# Reshaping a minibinder against a DUF493 protein

The binder covers a surface of helices, strands and loops on a DUF493 domain-containing protein from Flavobacteriales. Aromatic side chains line the helical part, while the neighboring strands and chain end mix greasy groups, positive charges and exposed backbone.

Target sequence: MQQNTKDETFYNRFHQQLLESNKWPCVYVFKFIIPSSDSNKGILLDLFENDKVEINVRASSNGKYTSISIVGKFESPEIIVHKHKQASKIPNIIQL

Starting minibinder, 79 residues: GESEEELSSAEIKLIQFLSKVFMRARVMGAFPEYHAIDLIELDPNSEEFEKLVKILASVEGISEETMRIELKRLLKIIQ

Co-folded model of the target and the binder:
Amino acid sequence: MQQNTKDETFYNRFHQQLLESNKWPCVYVFKFIIPSSDSNKGILLDLFENDKVEINVRASSNGKYTSISIVGKFESPEIIVHKHKQASKIPNIIQL
Amino acid sequence: GESEEELSSAEIKLIQFLSKVFMRARVMGAFPEYHAIDLIELDPNSEEFEKLVKILASVEGISEETMRIELKRLLKIIQ
Repeated sequence: MQQNTKDETFYNRFHQQLLESNKWPCVYVFKFIIPSSDSNKGILLDLFENDKVEINVRASSNGKYTSISIVGKFESPEIIVHKHKQASKIPNIIQL
Repeated sequence: GESEEELSSAEIKLIQFLSKVFMRARVMGAFPEYHAIDLIELDPNSEEFEKLVKILASVEGISEETMRIELKRLLKIIQ
């Protein structure tokens, strides 16, 4: 299927952009919006459980969505790409 | 069955589409300014909204009018 090949091309380009535009380690800001779910919020936060990060969580006014901002200093672009790939498995996630 | 709290197929496709556009904007190096924007509270009549529309329309290669409509639909879903 061509979809998987396009996803790998996208993440390879993303990796190159991160490597070329930053010195490592560097500060990176993840921004996520998910449908409000304690389960999905837990999954997302667990991706960063071994990272030194600052987390900000805010619910939308209708309560149906949760905005999660995660800021940390990360050792390599591979870590960033991995986090984005794993987060993409959460249903209806928006990654900014 | 479908419930009032469930997203429609069209809404799911919109979320998937815009999520990829946001990530493509990062690949193209357009991301710094929109990171300050909080979509959950973004006012569609604001200068920040129009700036985001222009960036994303350029990234996707579509008209600003089309992108504005799609982004407004996303805001209605998530706010």

No affinity measurements support what follows; every structure and outcome is a computed prediction.

Each mutant is made from the incumbent, the best design so far, and compared with it. Mutations are always in the binder, and residues belong to the binder unless marked as the target's.

## Mutant 1

Is predicted binding lower or higher after arginine 26 to methionine, leucine 39 to phenylalanine and isoleucine 78 to serine? Far lower, so the starting design stays.

In the incumbent, Arg26 of the first helix hydrogen-bonds to target Tyr28 and the backbone of target Val29 and Leu96. Loop residue Leu39 rests against target Ile33 and Leu96, and Ile78, in the third helix, against target Tyr65. Methionine cannot make arginine's bonds, but the mutant has no reliable modelled placement, so blame cannot be assigned.

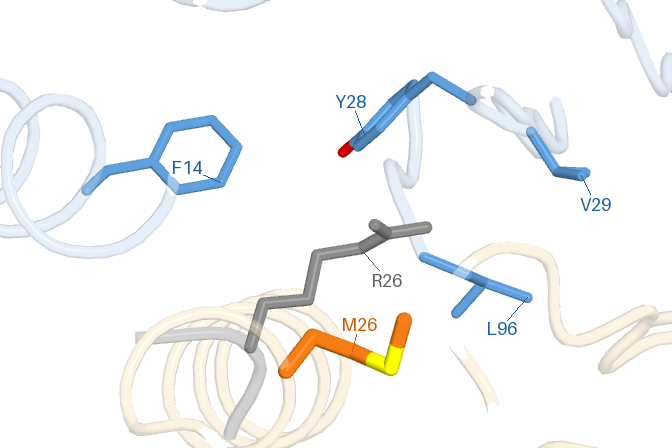
Arginine 26 to methionine near target Phe14, Tyr28, Val29 and Leu96, with the old side chain gray, the new orange and the target blue. Each close-up shows one of several predicted models, with close polar atoms joined by dashes; only those that persist from model to model count as bonds in the text.

## Mutant 2

Are leucine 39 to glutamine and glutamate 41 to leucine likely to harm binding? Yes, the prediction is worse, and neither is kept.

Polar Gln39 gives up leucine's hydrophobic contacts. Further along the loop, Leu41 finds target Leu96 but forfeits glutamate's salt bridge to target Arg58. The binder shifts, and Asp38 also loses its bridge to that arginine. Either mutation could be responsible.

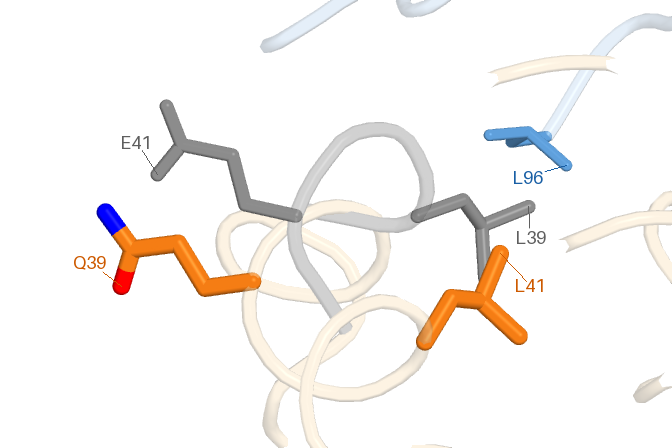
Leucine 39 to glutamine and glutamate 41 to leucine near target Leu96, with the old binder overlaid on the new pose.

## Mutant 3

Do leucine 7 to aspartate and alanine 36 to valine make a better or a worse predicted binder? Neither; it stays comparable, and the incumbent remains.

Asp7, in the opening loop, drops leucine's contact with target Asn92, while Val36 only grazes target Lys31, as alanine did. Leu7 looks dispensable, although new contacts elsewhere, including Ile15 against target Tyr65, may compensate.

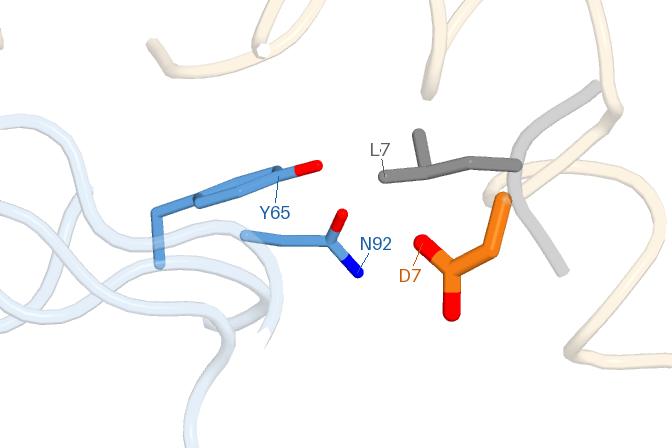
Leucine 7 to aspartate, with target Tyr65 and Asn92.

## Mutant 4

Is computed binding lower or higher after glutamate 4 to methionine and leucine 7 to asparagine? Essentially the same, so nothing is carried forward.

Position 4 has no lasting hold on the target with either side chain. Asn7 loses target Asn92, while Tyr34 picks up target Leu96. Another polar replacement for Leu7 is tolerated, suggesting that its contact contributes little.

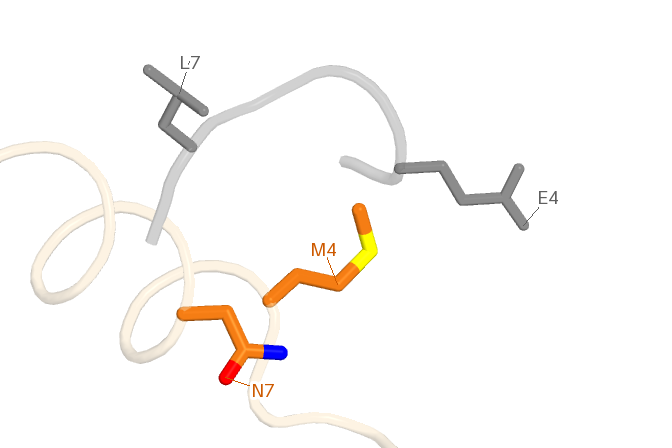
Glutamate 4 to methionine and leucine 7 to asparagine, overlaid, with no target residue close enough to draw.

## Mutant 5

Are arginine 24 to methionine and methionine 28 to glutamine likely to harm binding? No, they are predicted to help, and this mutant becomes the incumbent.

Both sit in the first helix. Arg24 only brushed target Phe10, whereas Met24 lies against target Phe10, Arg13, Phe14 and Gln17. A flexible, uncharged chain plausibly suits this aromatic patch and avoids placing a positive charge beside the target's arginine. Gln28 reaches target Gln17, which Met28 did not, and Ser19 gains a hydrogen bond to the backbone of target Gln95. The mutations share the credit.

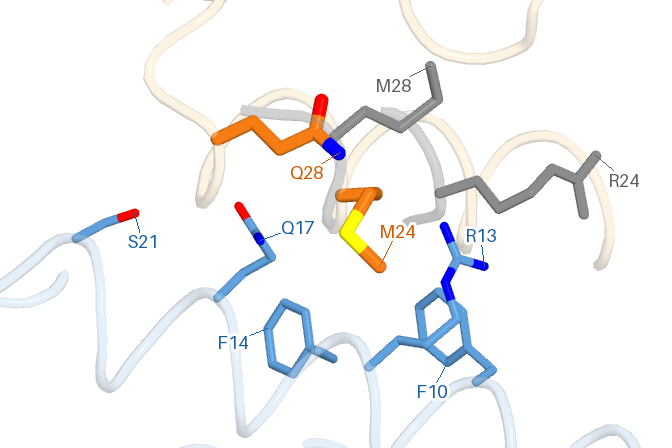
Arginine 24 to methionine and methionine 28 to glutamine, with target Phe10, Arg13, Phe14, Gln17 and Ser21.

## Mutant 6

Would methionine 24 to phenylalanine, glutamate 41 to alanine and isoleucine 78 to tyrosine give a better or a worse binder? A far worse one in the model, so all are dropped.

The stiffer Phe24 keeps target Phe10 and Arg13 but misses target Phe14 and Gln17. Ala41 cannot form the salt bridge to target Arg58. Tyr78 adds target Ile94 to its neighbors, but any benefit is evidently outweighed.

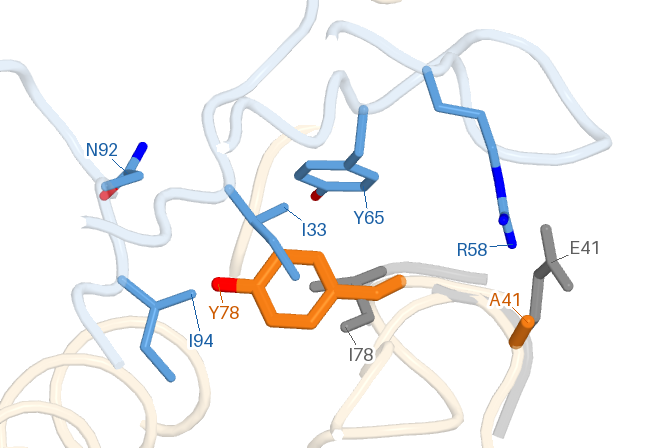
Isoleucine 78 to tyrosine and glutamate 41 to alanine, with target Ile33, Arg58, Tyr65, Asn92 and Ile94.

## Mutant 7

Is predicted binding lower or higher after isoleucine 37 to phenylalanine, glutamate 65 to serine and isoleucine 78 to valine? Higher, and all three enter the incumbent.

The mutated residues' own contacts hardly explain this. Phe37 keeps a backbone hydrogen bond to target Lys31, position 65 in the third helix stays off the interface, and the smaller Val78 still meets target Ile33 and Tyr65. Elsewhere, Tyr34 gains a hydrogen bond to the backbone of target Val29, and Arg26 settles against target Tyr28 while releasing the backbone of target Leu96. The gain may be indirect.

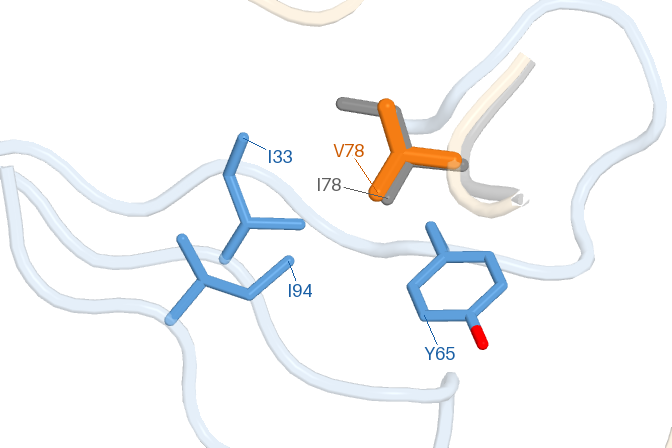
Isoleucine 78 to valine, with target Ile33, Tyr65 and Ile94.

## Mutant 8

Are glutamate 41 to glutamine and isoleucine 77 to serine likely to harm binding? Yes, the predicted loss is large, and both are discarded.

Gln41 resembles glutamate in shape but lacks the charge to pair with target Arg58, and Ile40 also slips off that arginine. In the third helix, small, polar Ser77 scarcely reaches target Tyr65, which isoleucine leaned against. Both losses may matter.

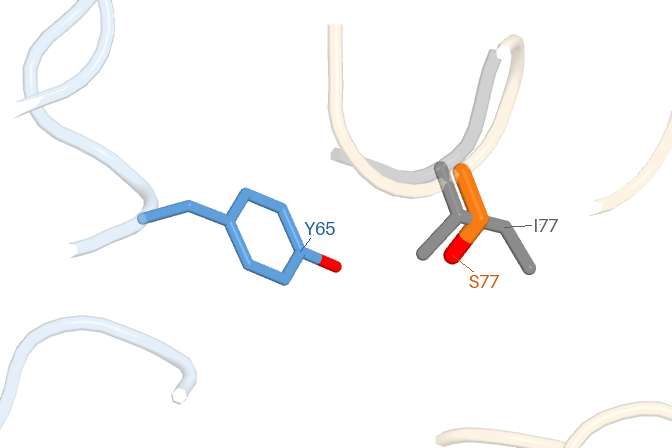
Isoleucine 77 to serine beside target Tyr65.

## Mutant 9

Do lysine 20 to arginine and aspartate 38 to glutamate make a better or a worse predicted binder? A better one, which takes over as incumbent.

Both preserve charge. In the first helix, Arg20 keeps lysine's salt bridge to target Asp7 and contact with target Phe10, and now also nestles against that aspartate. In the loop, Glu38 retains the hydrogen bond to target Ser67. Longer side chains may reach these partners more comfortably, though neither mutation is tested alone.

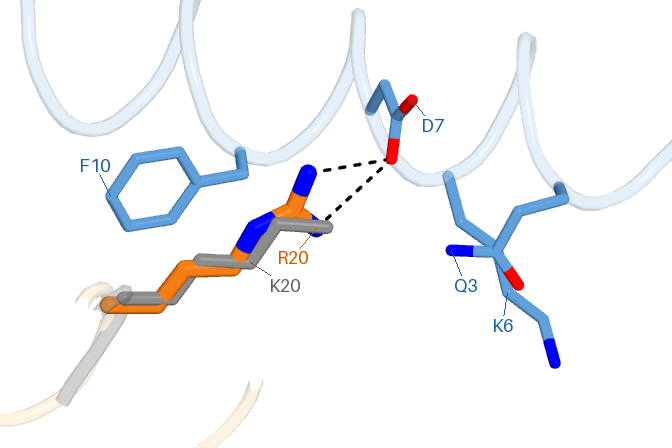
Lysine 20 to arginine, with target Gln3, Lys6, Asp7 and Phe10.

## Mutant 10

Is computed binding lower or higher after alanine 36 to proline and glutamate 60 to asparagine? Lower, so the incumbent stands.

Pro36 gains contact with target Lys31, but nearby Tyr34 loses its packing there and its hydrogen bonds to the backbone of target Val29 and Leu96. Proline restricts backbone shape and may distort this loop. Position 60, in the second helix, is off the interface throughout.

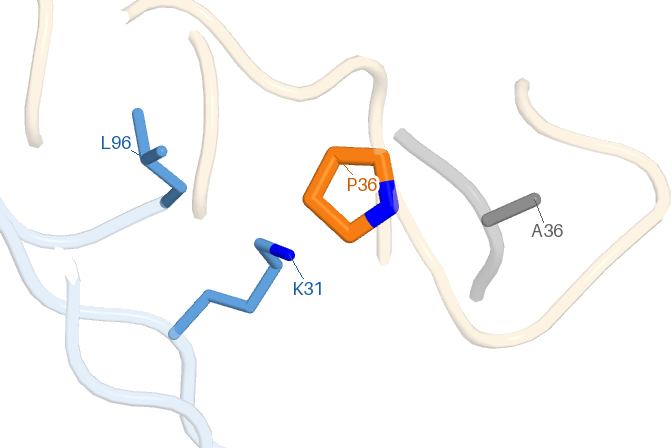
Alanine 36 to proline near target Lys31 and Leu96, with the old binder overlaid.

## Mutant 11

Are glutamate 2 to aspartate, methionine 23 to leucine and valine 27 to phenylalanine likely to harm binding? Yes, the model finds them harmful, and none is retained.

Position 2 stays clear of the target. In the first helix, Leu23 keeps methionine's partners and adds target Leu96, while Phe27 trades a backbone hydrogen bond to target Ser21 for packing. Gln28 loses target Gln17, and Tyr34 loses hydrogen bonds. The altered shapes may disturb an already close fit.

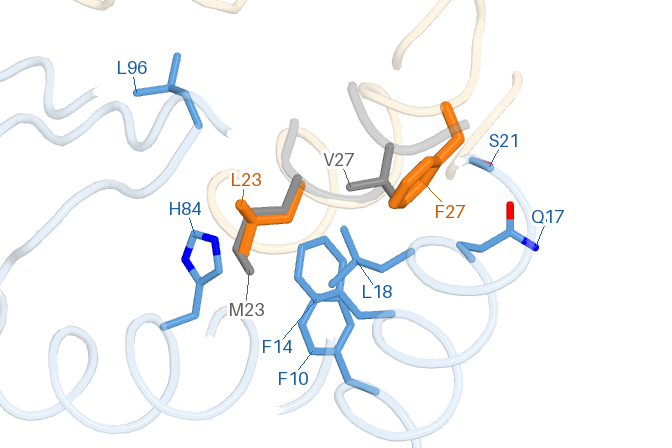
Methionine 23 to leucine and valine 27 to phenylalanine, with target Phe10, Phe14, Gln17, Leu18, Ser21, His84 and Leu96.

## Mutant 12

Would alanine 36 to proline, glutamate 47 to lysine and glutamate 60 to asparagine give a better or a worse binder? A far worse one by prediction, so it is set aside.

None of these positions holds the target. Tyr34 again loosens, despite a new salt bridge from Glu38 to target Lys31. Only Lys47, in the second helix, distinguishes this from mutant 10, so the charge reversal appears to add harm here, though no direct contact explains it.

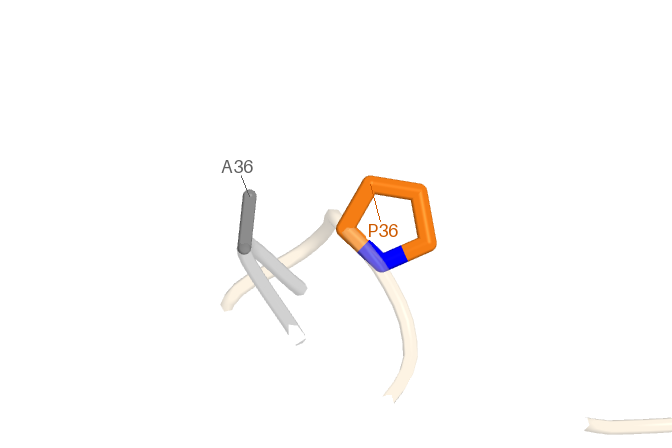
Alanine 36 to proline, with no target residue near enough to draw.

## Mutant 13

Is predicted binding lower or higher after proline 32 to serine, glutamate 47 to lysine and glutamate 60 to asparagine? Lower, and the incumbent is unchanged.

These residues lie off the interface before and after, yet Tyr34 comes away from target Val29 and Lys31. Removing Pro32 may slacken the loop, but the accompanying charge changes also appear in mutant 12 and could account for the loss.

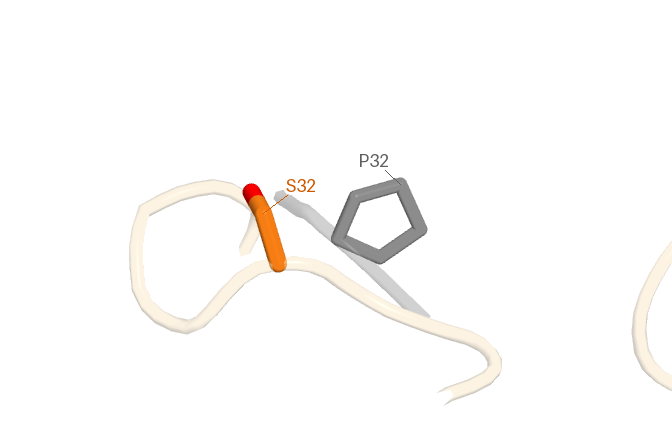
Proline 32 to serine, with no target residue in drawing range.

## Mutant 14

Are glutamine 16 to lysine, alanine 36 to proline and leucine 39 to isoleucine likely to harm binding? Yes, the computed result is worse, and they are left behind.

Position 16, in the first helix, engages nothing on the target. Pro36 now touches target Lys31, Ile33 and Leu96, but Ile39 loses target Ile33. The binder shifts, bringing Arg26 close to target Lys31, where like charges probably repel.

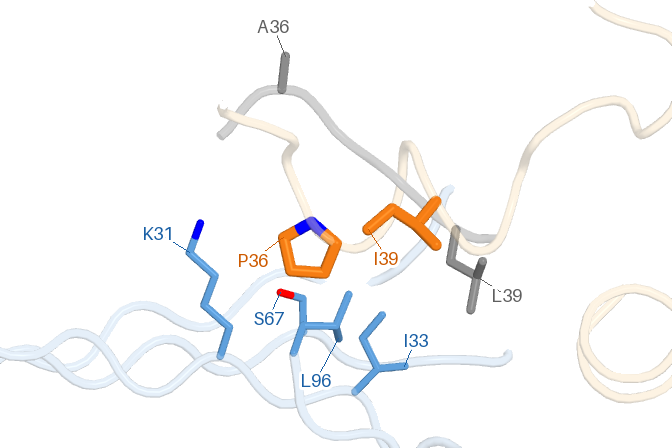
Alanine 36 to proline and leucine 39 to isoleucine, overlaid, with target Lys31, Ile33, Ser67 and Leu96.

## Mutant 15

Do glutamate 5 to proline, leucine 7 to aspartate and glutamate 41 to alanine make a better or a worse predicted binder? A worse one, which is not kept.

In the opening loop, Pro5 leaves target Tyr65 and Asp7 leaves target Asn92. Ala41 again removes the salt bridge to target Arg58. Since Asp7 was tolerated earlier, positions 41 and 5 are the likelier causes.

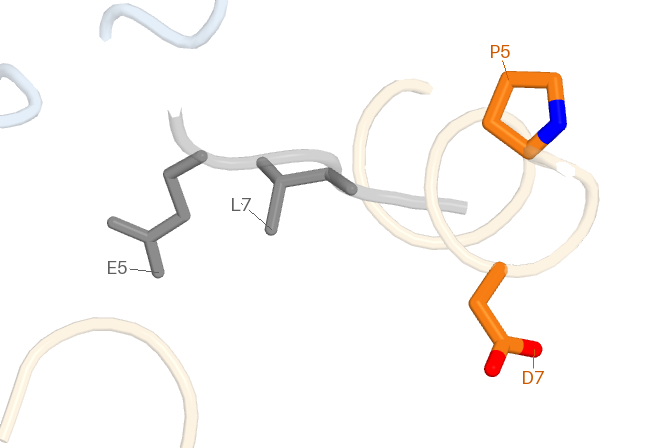
Glutamate 5 to proline and leucine 7 to aspartate, overlaid, with no target residue close enough to show.

## Mutant 16

Is modelled binding lower or higher after leucine 39 to alanine and isoleucine 77 to tyrosine? Far lower, so the incumbent holds.

Ala39 is too short to do more than skim target Ile33 and Leu96, and Glu41 loses its packing against target Arg58. Tyr77 adds a hydrogen bond to target Tyr65 and contact with target Ile94. The thinned hydrophobic contact is a plausible cause, though tyrosine's bulk cannot be cleared.

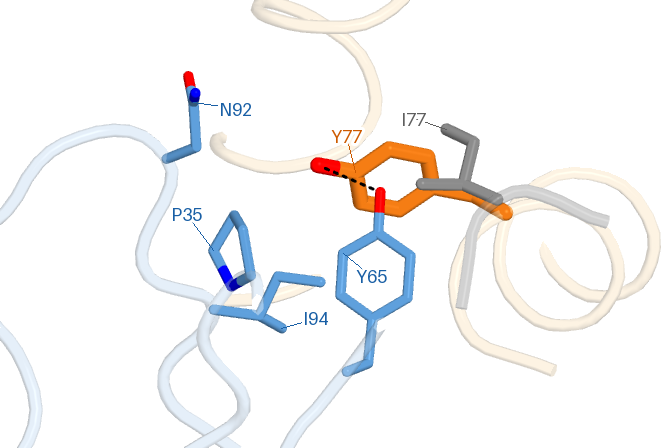
Isoleucine 77 to tyrosine, with target Pro35, Tyr65, Asn92 and Ile94.

## Mutant 17

Are glutamate 5 to glutamine, phenylalanine 22 to tyrosine and glutamine 28 to asparagine likely to harm binding? Yes, greatly according to the model, and all are rejected.

Gln5 leaves target Tyr65 and just grazes target Lys64. In the first helix, Tyr22 still meets target Leu96, and Asn28 adds a hydrogen bond to target Gln17. Arg26 and Tyr34 rearrange. Burying tyrosine's hydroxyl might be costly, but the contacts do not explain so large a decline.

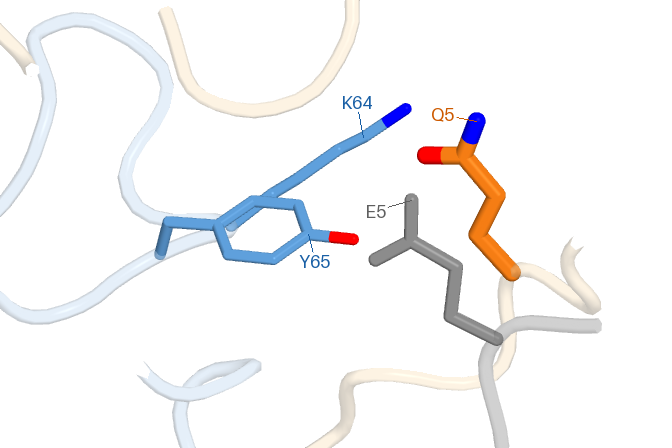
Glutamate 5 to glutamine, with target Lys64 and Tyr65.

## Mutant 18

Would isoleucine 12 to lysine, lysine 13 to glutamate and tyrosine 34 to phenylalanine give a better or a worse binder? Neither; predicted binding is comparable, and the incumbent stays.

In the first helix, position 12 still only brushes target Asn92 and position 13 remains free. Phe34 loses tyrosine's hydrogen bonds but keeps its ring against target Val29, Lys31 and Leu96. The ring may matter more than the hydroxyl, so lost Tyr34 bonds in earlier mutants may be a symptom rather than a cause.

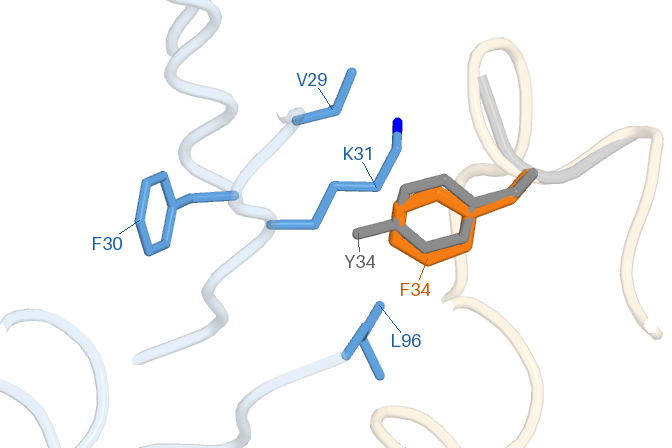
Tyrosine 34 to phenylalanine, with target Val29, Phe30, Lys31 and Leu96.

## Mutant 19

Is predicted binding lower or higher after glutamate 4 to leucine and alanine 36 to proline? Lower, so neither is adopted.

Leu4 makes only glancing contact with target Ser36 and Lys64, and Pro36 has no stable partner. Arg26 loses its packing against target Tyr28, and Tyr34 again loses hydrogen bonds. Position 4 tolerated methionine earlier, which makes proline the stronger suspect.

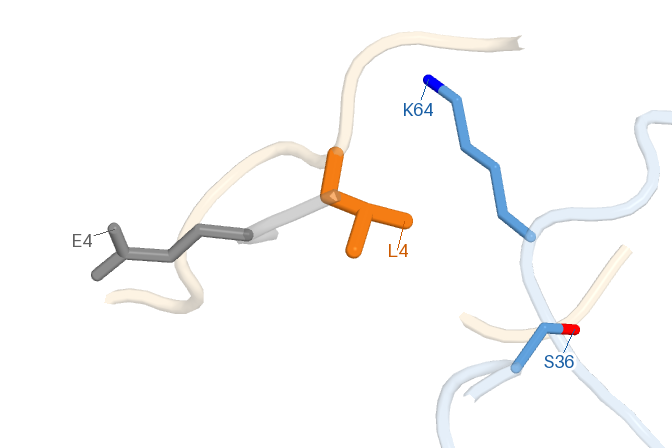
Glutamate 4 to leucine near target Ser36 and Lys64, with the old binder overlaid.

## The resulting design

The overall best is mutant 9, which carries Arg20, Met24, Gln28, Phe37, Glu38, Ser65 and Val78. It is predicted to bind far better than the starting design, with a confidently modelled interface.

Final sequence: GESEEELSSAEIKLIQFLSRVFMMARVQGAFPEYHAFELIELDPNSEEFEKLVKILASVEGISESTMRIELKRLLKIVQ

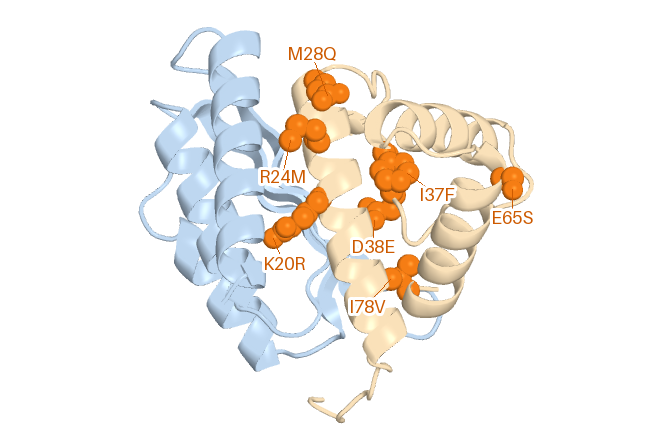
The final complex, with the target pale blue, the binder pale orange and side chains that differ from the start as orange spheres.

## What this target wants

Because mutations came in groups, these preferences are inferences. Along the first helix, the predictions favor methionines at 23 and 24 and a compact valine at 27 against the aromatic patch of target Phe10 and Phe14. Around them, they favor Arg20 paired with target Asp7, Gln28 beside target Gln17, Phe22 against target Leu96 and Arg26 bonded to target Tyr28 and Val29.

In the following loop, they favor an aromatic ring at 34, Glu38 reaching target Ser67, leucine at 39 against target Ile33 and Leu96, and a negative charge at 41 for target Arg58. Branched aliphatic residues at 77 and 78 suit target Tyr65, whereas positions 4, 7, 12 and 13 appear more forgiving.

The predictions argue against proline at 36, replacing Leu39, neutralizing Glu41, lysine at 47, aromatic rings at 24 or 27, and serine or tyrosine at 77 or 78. They give little reason to chase a new contact at the expense of the existing fit.